Biochemist: A threonine in one of the target's helices offers both its side chain and its backbone as hydrogen-bond partners to a binder glutamate. The target is an aspartyl/asparaginyl/proline hydroxylase domain-containing protein from Arcella intermedia, possibly just one domain of it.

Target sequence: MNTNCIVETISSSTTGNWKAIYLVKEGVRQKTTLFENTINFLSSFTYQSTKLITDCSIGYAYFSTIEPKTHILPHCGPCNLKLRVHLPISLPQDEQACWISVGNERKNWKEGELLVFDDSFVHEVKNDSSEERVVLVFDIWHPDLLQSEIGHLQQFPL

Starting minibinder, 72 residues: LSPAIKNPYRAYAERAREVDSPDAELLRLRILLERRRPPGTDDEEYLRLYDQAEEAIDARDPARAAELIERL

Folding the sequences together gives this model.
């Protein structure tokens, strides 16, 4: 069973119940033995020697669980220097009842498909279903950044 | 300047196209298998299936891994 996994409740801008299990926080790998292989796999995504996910010093990787009837109110992320990826892990059977809206464009998660968005746009999430929704969230350095800019942000993050 | 012109859902694909391929499916299978890590059971078939699923993931065979995980 999971003996080194910390579940955190996220209450900011939320009605209902939103929980996270963090794997990486601001480019710092969290101490856990349960998802060690998953974190190692995330660290294998590189471009020009940069670990796009695990060394994203302004980003996170975590399992995001929202319970039935949870509403994450409209909000935006802290900057436009990263993109956010959702990998569906467990989705409600009613595909239409759980949705995300980014920049006033609504989408539903689909098994086997990554959902990638710029979270500096206003976005909102609702789970109107009777089941939990679980996604792996991970952030990746924005593709418009030069390698030199990434290097600077890793040393002097903001 | 402003990032407002860019499509908020598509920018990732232009840079990390290969991340959207079988590696994403292998990542999902890795996660599903890790959640099923054996709890110290004496069930030899469960342990055998778990090891076979892990081998399939390591061999980058998502179809076989998915089939084996379904049995756990």
């Amino acid at each position: 069973m999971n003996t080194n996994c910390i579940v955190e409740t996220i209450s900011s801008s939320t009605t209902g119940n939103w929980k996270a299990i963090y794997l990486v926080k601001e480019g710092v790998r969290q101490k856990t033995t349960l998802f060690e292989n998953t974190i190692n796999f995330l660290s294998s995504f590189t471009y020009q020697s940069t670990k796009l996910i695990t060394d994203c010093s302004i980003g996170y990787a975590y399992f995001s669980t929202i319970e039935p009837k949870t509403h994450i109110l409209p909000h935006c992320g802290p900057c436009n220097l990263k993109l956010r990826v959702h990998l569906p892990i467990s989705l409600p059977q009613d595909e239409q009842a759980c949705w995300i809206s980014v920049g006033n464009e609504r989408k539903n998660w689909k098994e086997g498909e990554l959902l990638v968005f710029d979270d500096s746009f206003v976005h909102e999430v609702k789970n109107d279903s009777s089941e939990e929704r679980v996604v792996l969230v991970f952030d990746i350095w924005h593709p418009d950044l030069l390698q030199s800019e990434i290097g600077h942000l890793q040393q002097f993050p903001l | 300047l402003s990032p407002a012109i860019k499509n908020p859902y598509r920018a990732y694909a232009e840079r990390a196209r290969e991340v959207d391929s079988p590696d994403a499916e292998l990542l999902r299978l890795r996660i599903l298998l890790e959640r099923r890590r054996p709890p110290g059971t004496d069930d030899e078939e469960y342990l055998r299936l778990y090891d076979q699923a892990e081998e399939a993931i390591d061999a980058r065979d998502p179809a076989r891994a998915a089939e084996l995980i379904e049995r756990l």

How do they fit together?

Structural biologist: All the structures here are computed, and every effect on binding is a judgment drawn from a predicted interface, with nothing measured. That threonine is target Thr38, and the glutamate is Glu34 in the binder's first helix. From the same helix, Leu27 and Ile31 face a hydrophobic patch including target Phe41, Leu42, Phe63 and Leu87. The binder's N-terminal loop lies along target strands near Val102 and Val116.

Biochemist: What do the binder substitutions Pro8Arg, Val19Ile, Leu26Ile and Arg30Tyr do together?

Structural biologist: The modelled interface improves greatly, and this design becomes the baseline. The pose shifts. In the loop, Pro8 lay against target Val102 and Phe121, whereas Arg8 meets target His142 and forms a salt bridge with Asp144. In the helix, Ile26 and Tyr30 both rest on target Phe41, which Leu26 only grazed and Arg30 did not reach. Position 19 still has no lasting contact. No single substitution can take the credit.

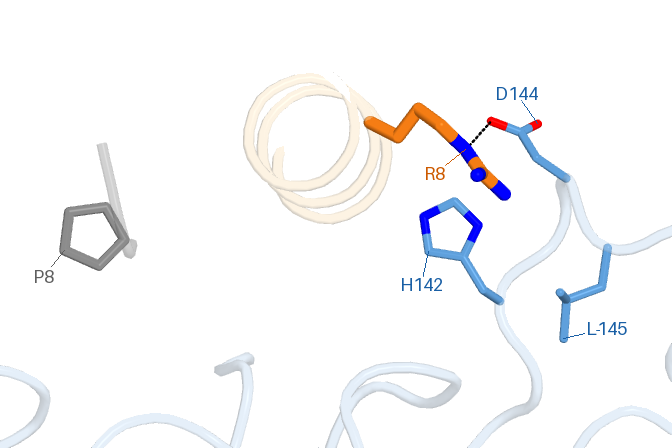
Pro8Arg near target His142, Asp144 and Leu145, with the old side chain gray, the new one orange and target residues blue. These views use one predicted model apiece and draw its polar contacts as dashes; the text goes by what most predictions agree on, which may be fewer bonds.

Biochemist: And Tyr9Phe, Leu27Gln, Leu32Gly and Arg35Lys on that baseline?

Structural biologist: The predicted effect is strongly negative. The binder adopts a different pose. Gln27 leaves the hydrophobic patch that held leucine and hydrogen-bonds to target Thr65. Position 9 moves from target Leu83 and His142 to Val85, Leu114 and Val116, and position 35 trades target Phe35 and Ile89 for salt bridges with Glu67 and Glu132. A polar residue at 27 could be responsible, as could a helix-loosening glycine at 32.

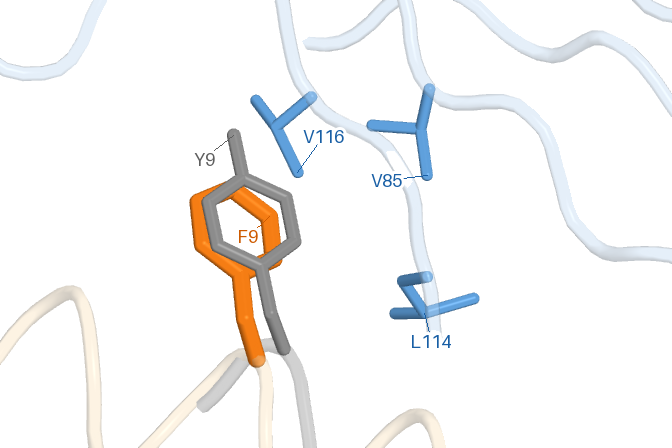
Tyr9Phe with target Val85, Leu114 and Val116.

Biochemist: What about Glu34Asn with Arg60Met?

Structural biologist: The modelled interface deteriorates sharply. No reliable placement emerges. Glu34 was hydrogen-bonded to the backbone of target Glu36, Asn37 and Thr38, where a helix begins and exposed amide groups suit a carboxylate. The shorter, neutral asparagine probably caps it less well. Arg60 only brushed target Phe41, though it changes too.

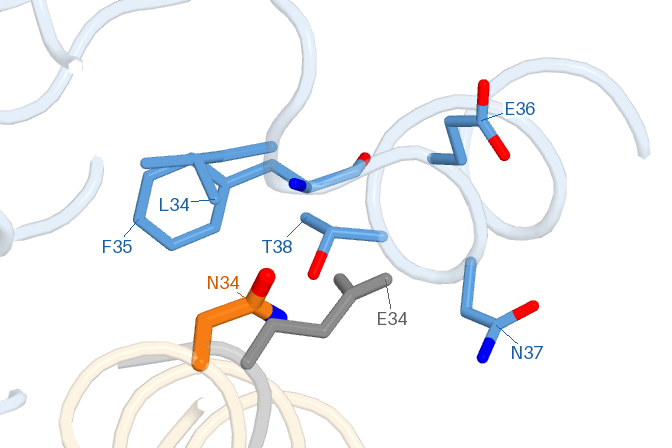
Glu34Asn beside target residues Leu34 through Thr38.

Biochemist: How does Tyr30Leu fare alone?

Structural biologist: Its predicted effect is negative. Leucine keeps tyrosine's partners, target Asn37 and Phe41, and adds Thr38, so the contacts alone don't explain the loss. Perhaps a broad aromatic ring covers Phe41 better. Tyr30 stays.

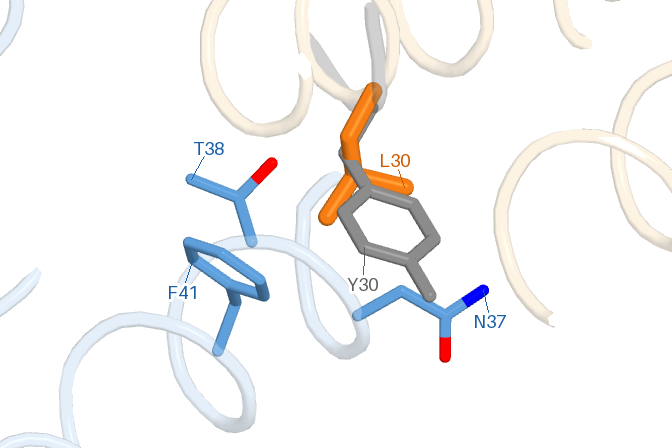
Tyr30Leu with target Asn37, Thr38 and Phe41.

Biochemist: What happens with Ala11Phe?

Structural biologist: The modelled interface improves, giving a new baseline. Ala11, in the loop, had no persistent partner. With a shift in pose, phenylalanine settles against target Val102, Glu105, Lys107, Leu115 and Phe117. The ring likely covers nonpolar surface that a methyl group cannot, including the carbon stems of the charged residues. Binder Ile5 and Arg10 also gain contacts.

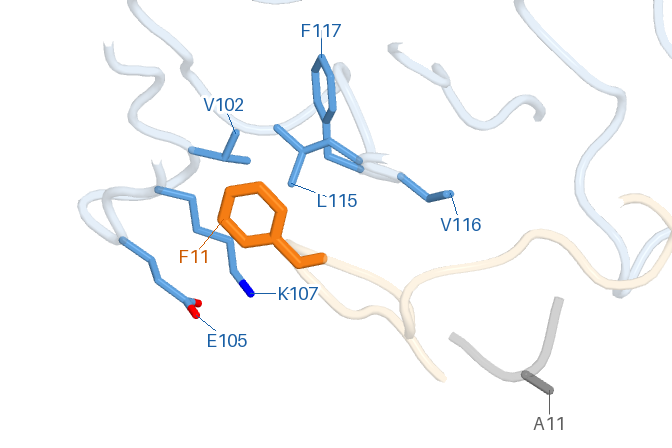
Ala11Phe among target Val102, Glu105, Lys107, Leu115 and Phe117.

Biochemist: And adding Tyr12Phe and Ala16Pro?

Structural biologist: The predicted effect is positive, and both join the baseline. Tyr12 lay on target Leu83 and Val116 and hydrogen-bonded to His142. Phe12 instead takes over the site Phe11 occupied, also reaching target Ile100. Phe11 now touches target Phe121 and makes a backbone hydrogen bond with Asp118, while Arg10 loses its hold. Ala16 merely skimmed target Val116, but Pro16 sits against Ile140. Losing the hydroxyl may suit that nonpolar site, and proline may stiffen the loop, but their shares can't be separated.

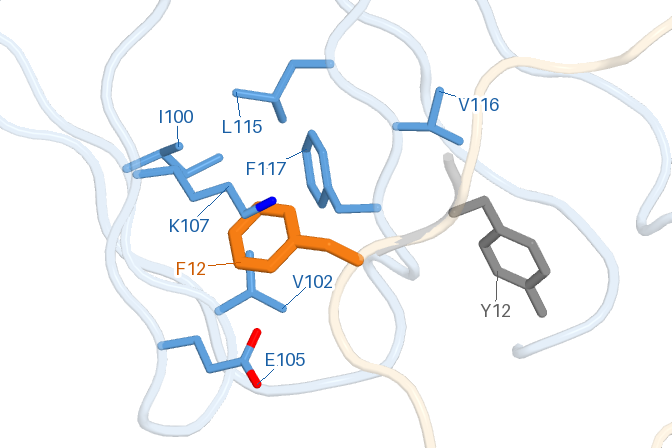
Tyr12Phe with target Ile100, Val102, Leu115, Phe117 and their neighbors.

Biochemist: What of Arg8Ala, Phe12Pro, Leu27Arg and Ile31Leu?

Structural biologist: Together their predicted effect is heavily negative. The binder has no dependable pose. The design removes the Phe12 ring, charges a position that faced target Leu42 and Leu87, reshapes the side chain against target Phe63, and truncates Arg8, which in the baseline lies on target Asn80. Any of these could contribute.

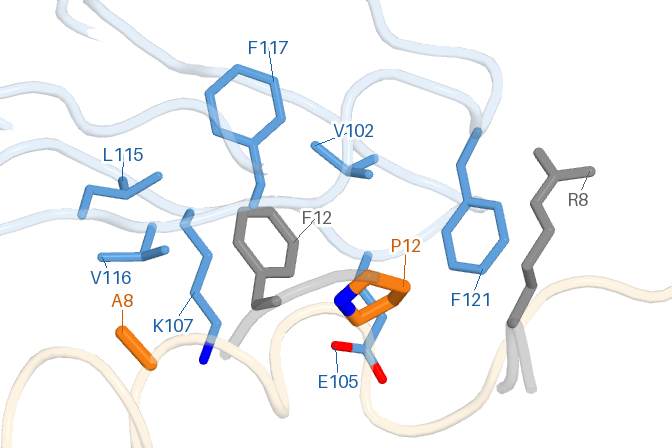
Phe12Pro and Arg8Ala, with target Val102, Leu115, Phe117 and Phe121 among the residues drawn.

Biochemist: Ile31Glu with Glu34Tyr?

Structural biologist: The modelled interface deteriorates severely. Again the placement is uncertain. Ile31 nestled among target Thr38, Phe63, Ile89 and Leu136, where burying a carboxylate should be costly. Tyrosine at 34 probably cannot reproduce glutamate's helix cap either.

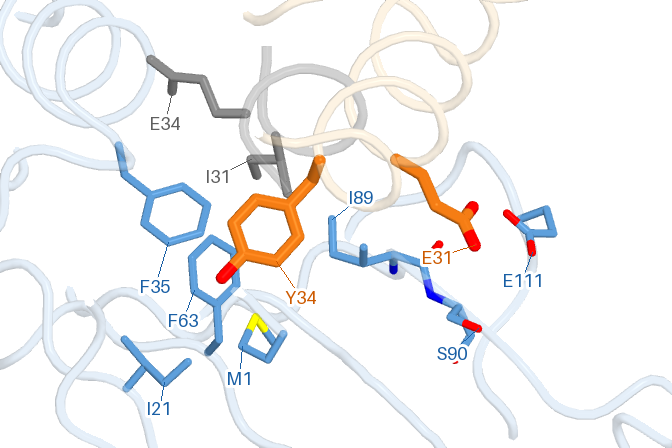
Glu34Tyr and Ile31Glu, shown with target Phe35, Phe63 and Ile89.

Biochemist: What comes of Arg8Met and Glu54Lys?

Structural biologist: A large negative effect is predicted. Met8 loses arginine's contact with target Asn80. In the second helix, Glu54 hydrogen-bonded to target Asn37, which lysine hardly reaches. The pose shifts, and Phe11 loses its backbone bond to target Asp118. Either substitution might trigger that.

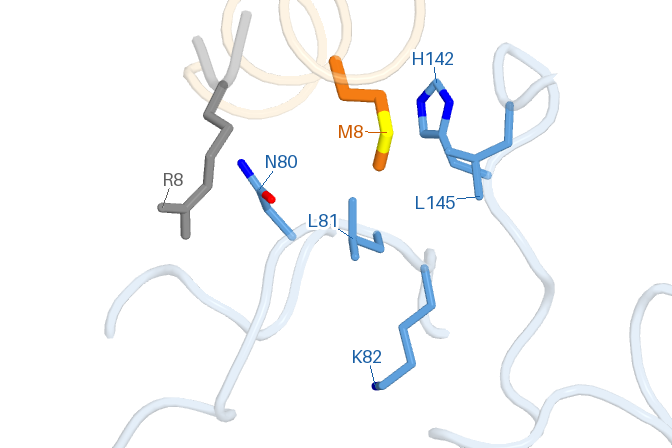
Arg8Met near target Asn80, Leu81 and His142.

Biochemist: And Ala13Ile with Arg60Tyr?

Structural biologist: The modelled interface deteriorates markedly. Ile13 keeps alanine's backbone hydrogen bond with target Val116 and adds packing on Leu83, while Tyr60 loses a faint touch on target Phe41. Elsewhere, Ile19, which has by now found partners, leaves target Phe45, and Leu27 leaves target Leu136. Extra bulk at 13 may displace the loop, but that substitution isn't isolated.

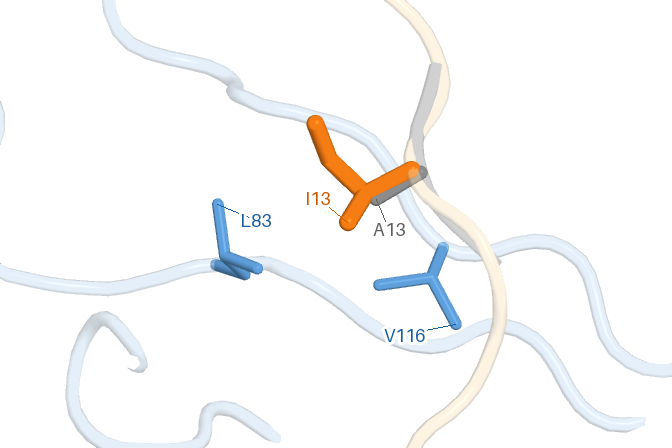
Ala13Ile beside target Leu83 and Val116.

Biochemist: How about Pro3Val and Ile19Val?

Structural biologist: Here the predicted effect is negative. Val3 retains proline's contact with target Leu81 and adds Leu145 and Glu149. However, Ile19 lay among target Phe45, Leu52, Leu114 and Phe138, and Val19 reaches only Tyr47. The pose shifts, with new hydrogen bonds near the binder's N-terminus but fewer partners for Phe11. Valine may be too small for that hydrophobic hollow, though position 3 could also matter.

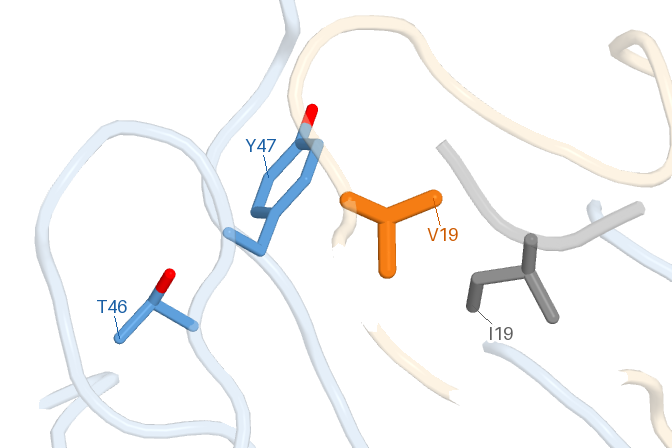
Ile19Val with target Thr46 and Tyr47.

Biochemist: What do Arg8Phe and Glu34Leu give?

Structural biologist: A steep deterioration of the modelled interface. No convincing pose remains. Leucine's side chain cannot accept the hydrogen bonds that Glu34 took from the target helix, and phenylalanine removes the charge beside target Asn80. Both are plausible causes.

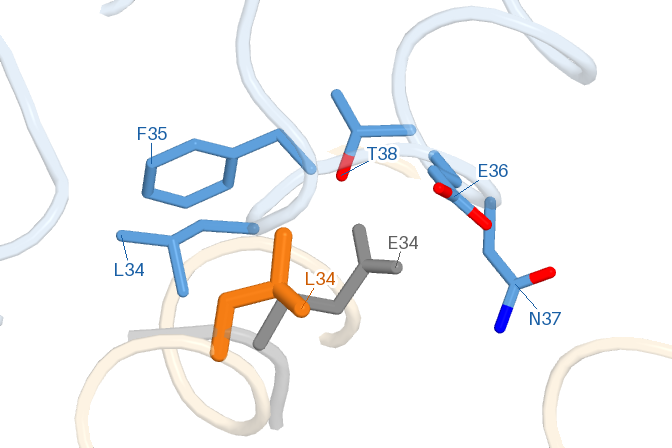
Glu34Leu next to target Glu36, Asn37 and Thr38.

Biochemist: And Leu27Asp by itself?

Structural biologist: The predicted effect is large and negative. Leucine touched target Phe41, Leu42, Leu87 and Leu136, and aspartate keeps only Phe41. The pose shifts, and Phe11 again loses its bond to target Asp118. This patch appears to need a nonpolar side chain, which also fits the designs carrying glutamine or arginine here.

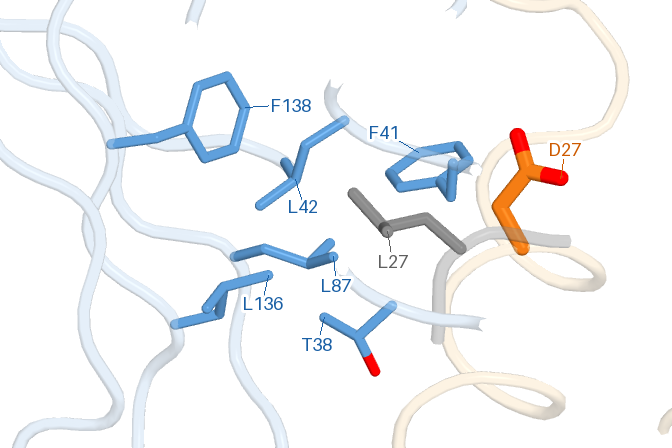
Leu27Asp facing target Phe41, Leu42, Leu87 and Leu136.

Biochemist: What about Pro3Ala and Ala4Tyr?

Structural biologist: The modelled interface deteriorates. Ala3 gives up proline's contact with target Leu81, and Tyr4, replacing an alanine with no regular partner, only grazes target Leu145 and Glu149. Further along, Ile19 slips from target Phe45 and Phe138 toward Tyr47. The added ring seems to offer little compensation.

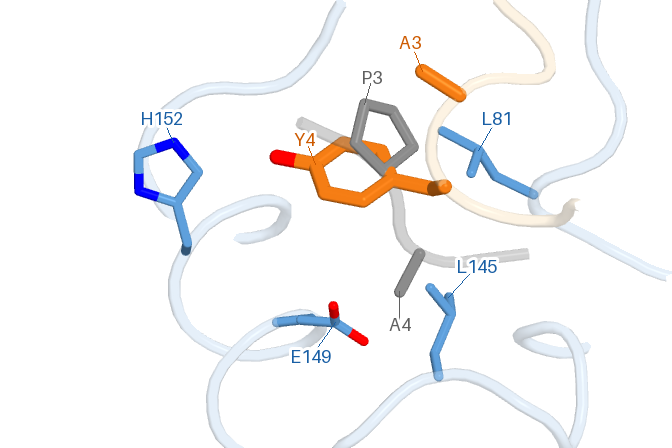
Ala4Tyr and Pro3Ala near target Leu81, Leu145 and Glu149.

Biochemist: What does Ile31Asp do?

Structural biologist: Its predicted effect is strongly negative. The binder moves to another pose. Position 31 abandons target Thr38, Phe63, Ile89 and Leu136 for a salt bridge with target Lys19, close to the like-charged Glu67. The original pocket probably cannot accommodate an acid, consistent with the glutamate design.

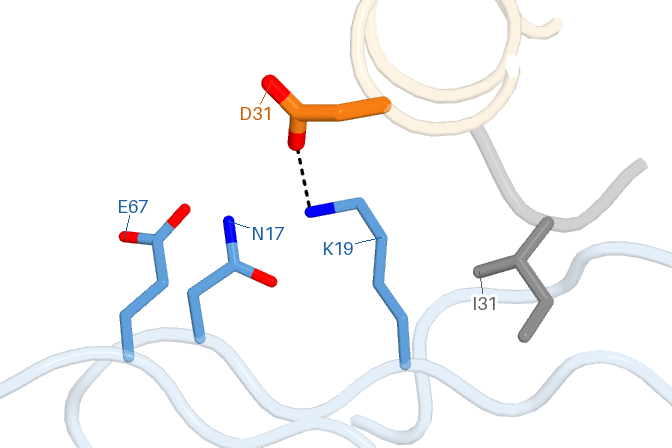
Ile31Asp with target Asn17, Lys19 and Glu67.

Biochemist: And Pro3Thr, Ala4Ile, Tyr9Leu and Arg28Gln?

Structural biologist: The modelled interface deteriorates substantially. Arg28, in the first helix, had a salt bridge with target Glu111, and glutamine replaces it with hydrogen bonds to that residue and the backbone of target Pro88 and Gly112. Tyr9 just brushed target Phe121, whereas Leu9 lies against target Asn80, Leu81 and His142. Neither Thr3 nor Ile4 finds a stable partner. The pose shifts and Ile19 again leaves target Phe45 and Phe138, so the new contacts may come at the expense of better ones.

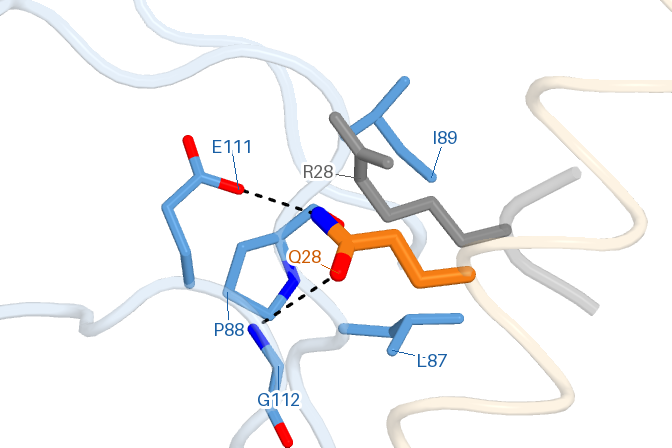
Arg28Gln beside target Pro88, Glu111 and Gly112.

Biochemist: How does Arg8Leu do alone?

Structural biologist: The predicted effect is sharply negative. The binder can no longer be placed with confidence. Arginine's modest contact with target Asn80 doesn't explain so large a loss. Its charge may help orient the loop near target Asp144, its earlier salt-bridge partner, which would also fit the alanine, methionine and phenylalanine designs.

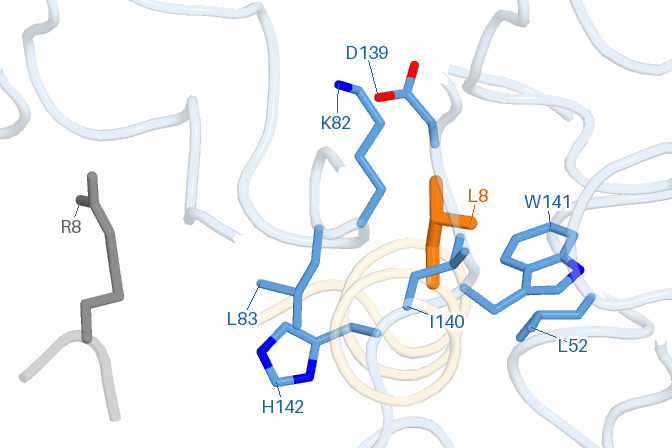
Arg8Leu with target Lys82, Leu83, Asp139 and His142 among the residues shown.

Biochemist: And Tyr9Ile, Tyr30Leu, Glu34Tyr and Arg60Trp?

Structural biologist: The modelled interface deteriorates greatly. No trustworthy pose is found. Tyr9 and Arg60 had only glancing contacts, so suspicion falls on losing the Glu34 cap and the Tyr30 ring against target Phe41. Only Tyr30Leu has a result of its own, and that is milder.

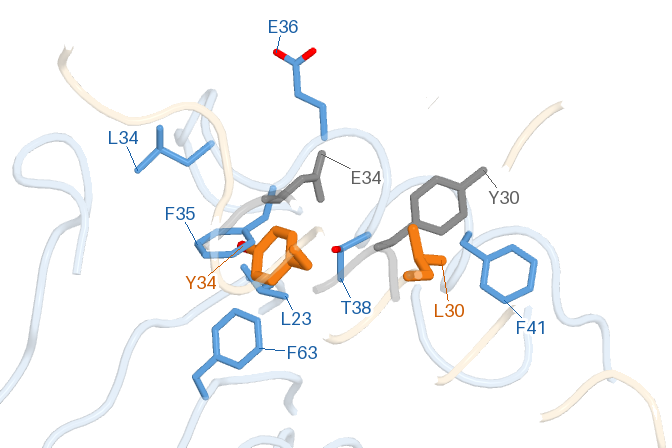
Glu34Tyr and Tyr30Leu near target Phe35, Glu36, Thr38 and Phe41.

Biochemist: Which design comes out best overall?

Structural biologist: The baseline carrying Pro8Arg, Ala11Phe, Tyr12Phe, Ala16Pro, Val19Ile, Leu26Ile and Arg30Tyr. Its interface is confidently predicted and computed to be far better than the starting one.

Its sequence: LSPAIKNRYRFFAERPREIDSPDAEILRLYILLERRRPPGTDDEEYLRLYDQAEEAIDARDPARAAELIERL

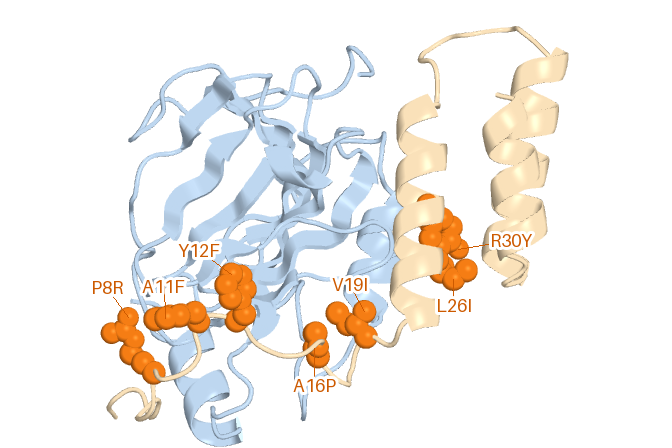
The whole final complex, with the target pale blue, the binder pale orange and side chains that differ from the start as orange spheres.

Biochemist: So what does this target want from a binder?

Structural biologist: The predictions favor a helix with nonpolar Leu27 and Ile31 in the patch around target Leu42, Phe63 and Leu87, and aromatic Tyr30 against target Phe41. They favor Glu34 capping the target helix at Thr38, although it never changes alone. In the loop, they favor Arg8, phenylalanines at 11 and 12 around target Val102, and, less certainly, a small residue at 13, Pro16, and Ile19 against target Phe45 and Phe138.

They argue against acids at 27 or 31, nonpolar replacements for Arg8, and giving up the carboxylate at 34. Extra contacts near the N-terminus also look like a poor trade when Phe11 or Ile19 is dislodged.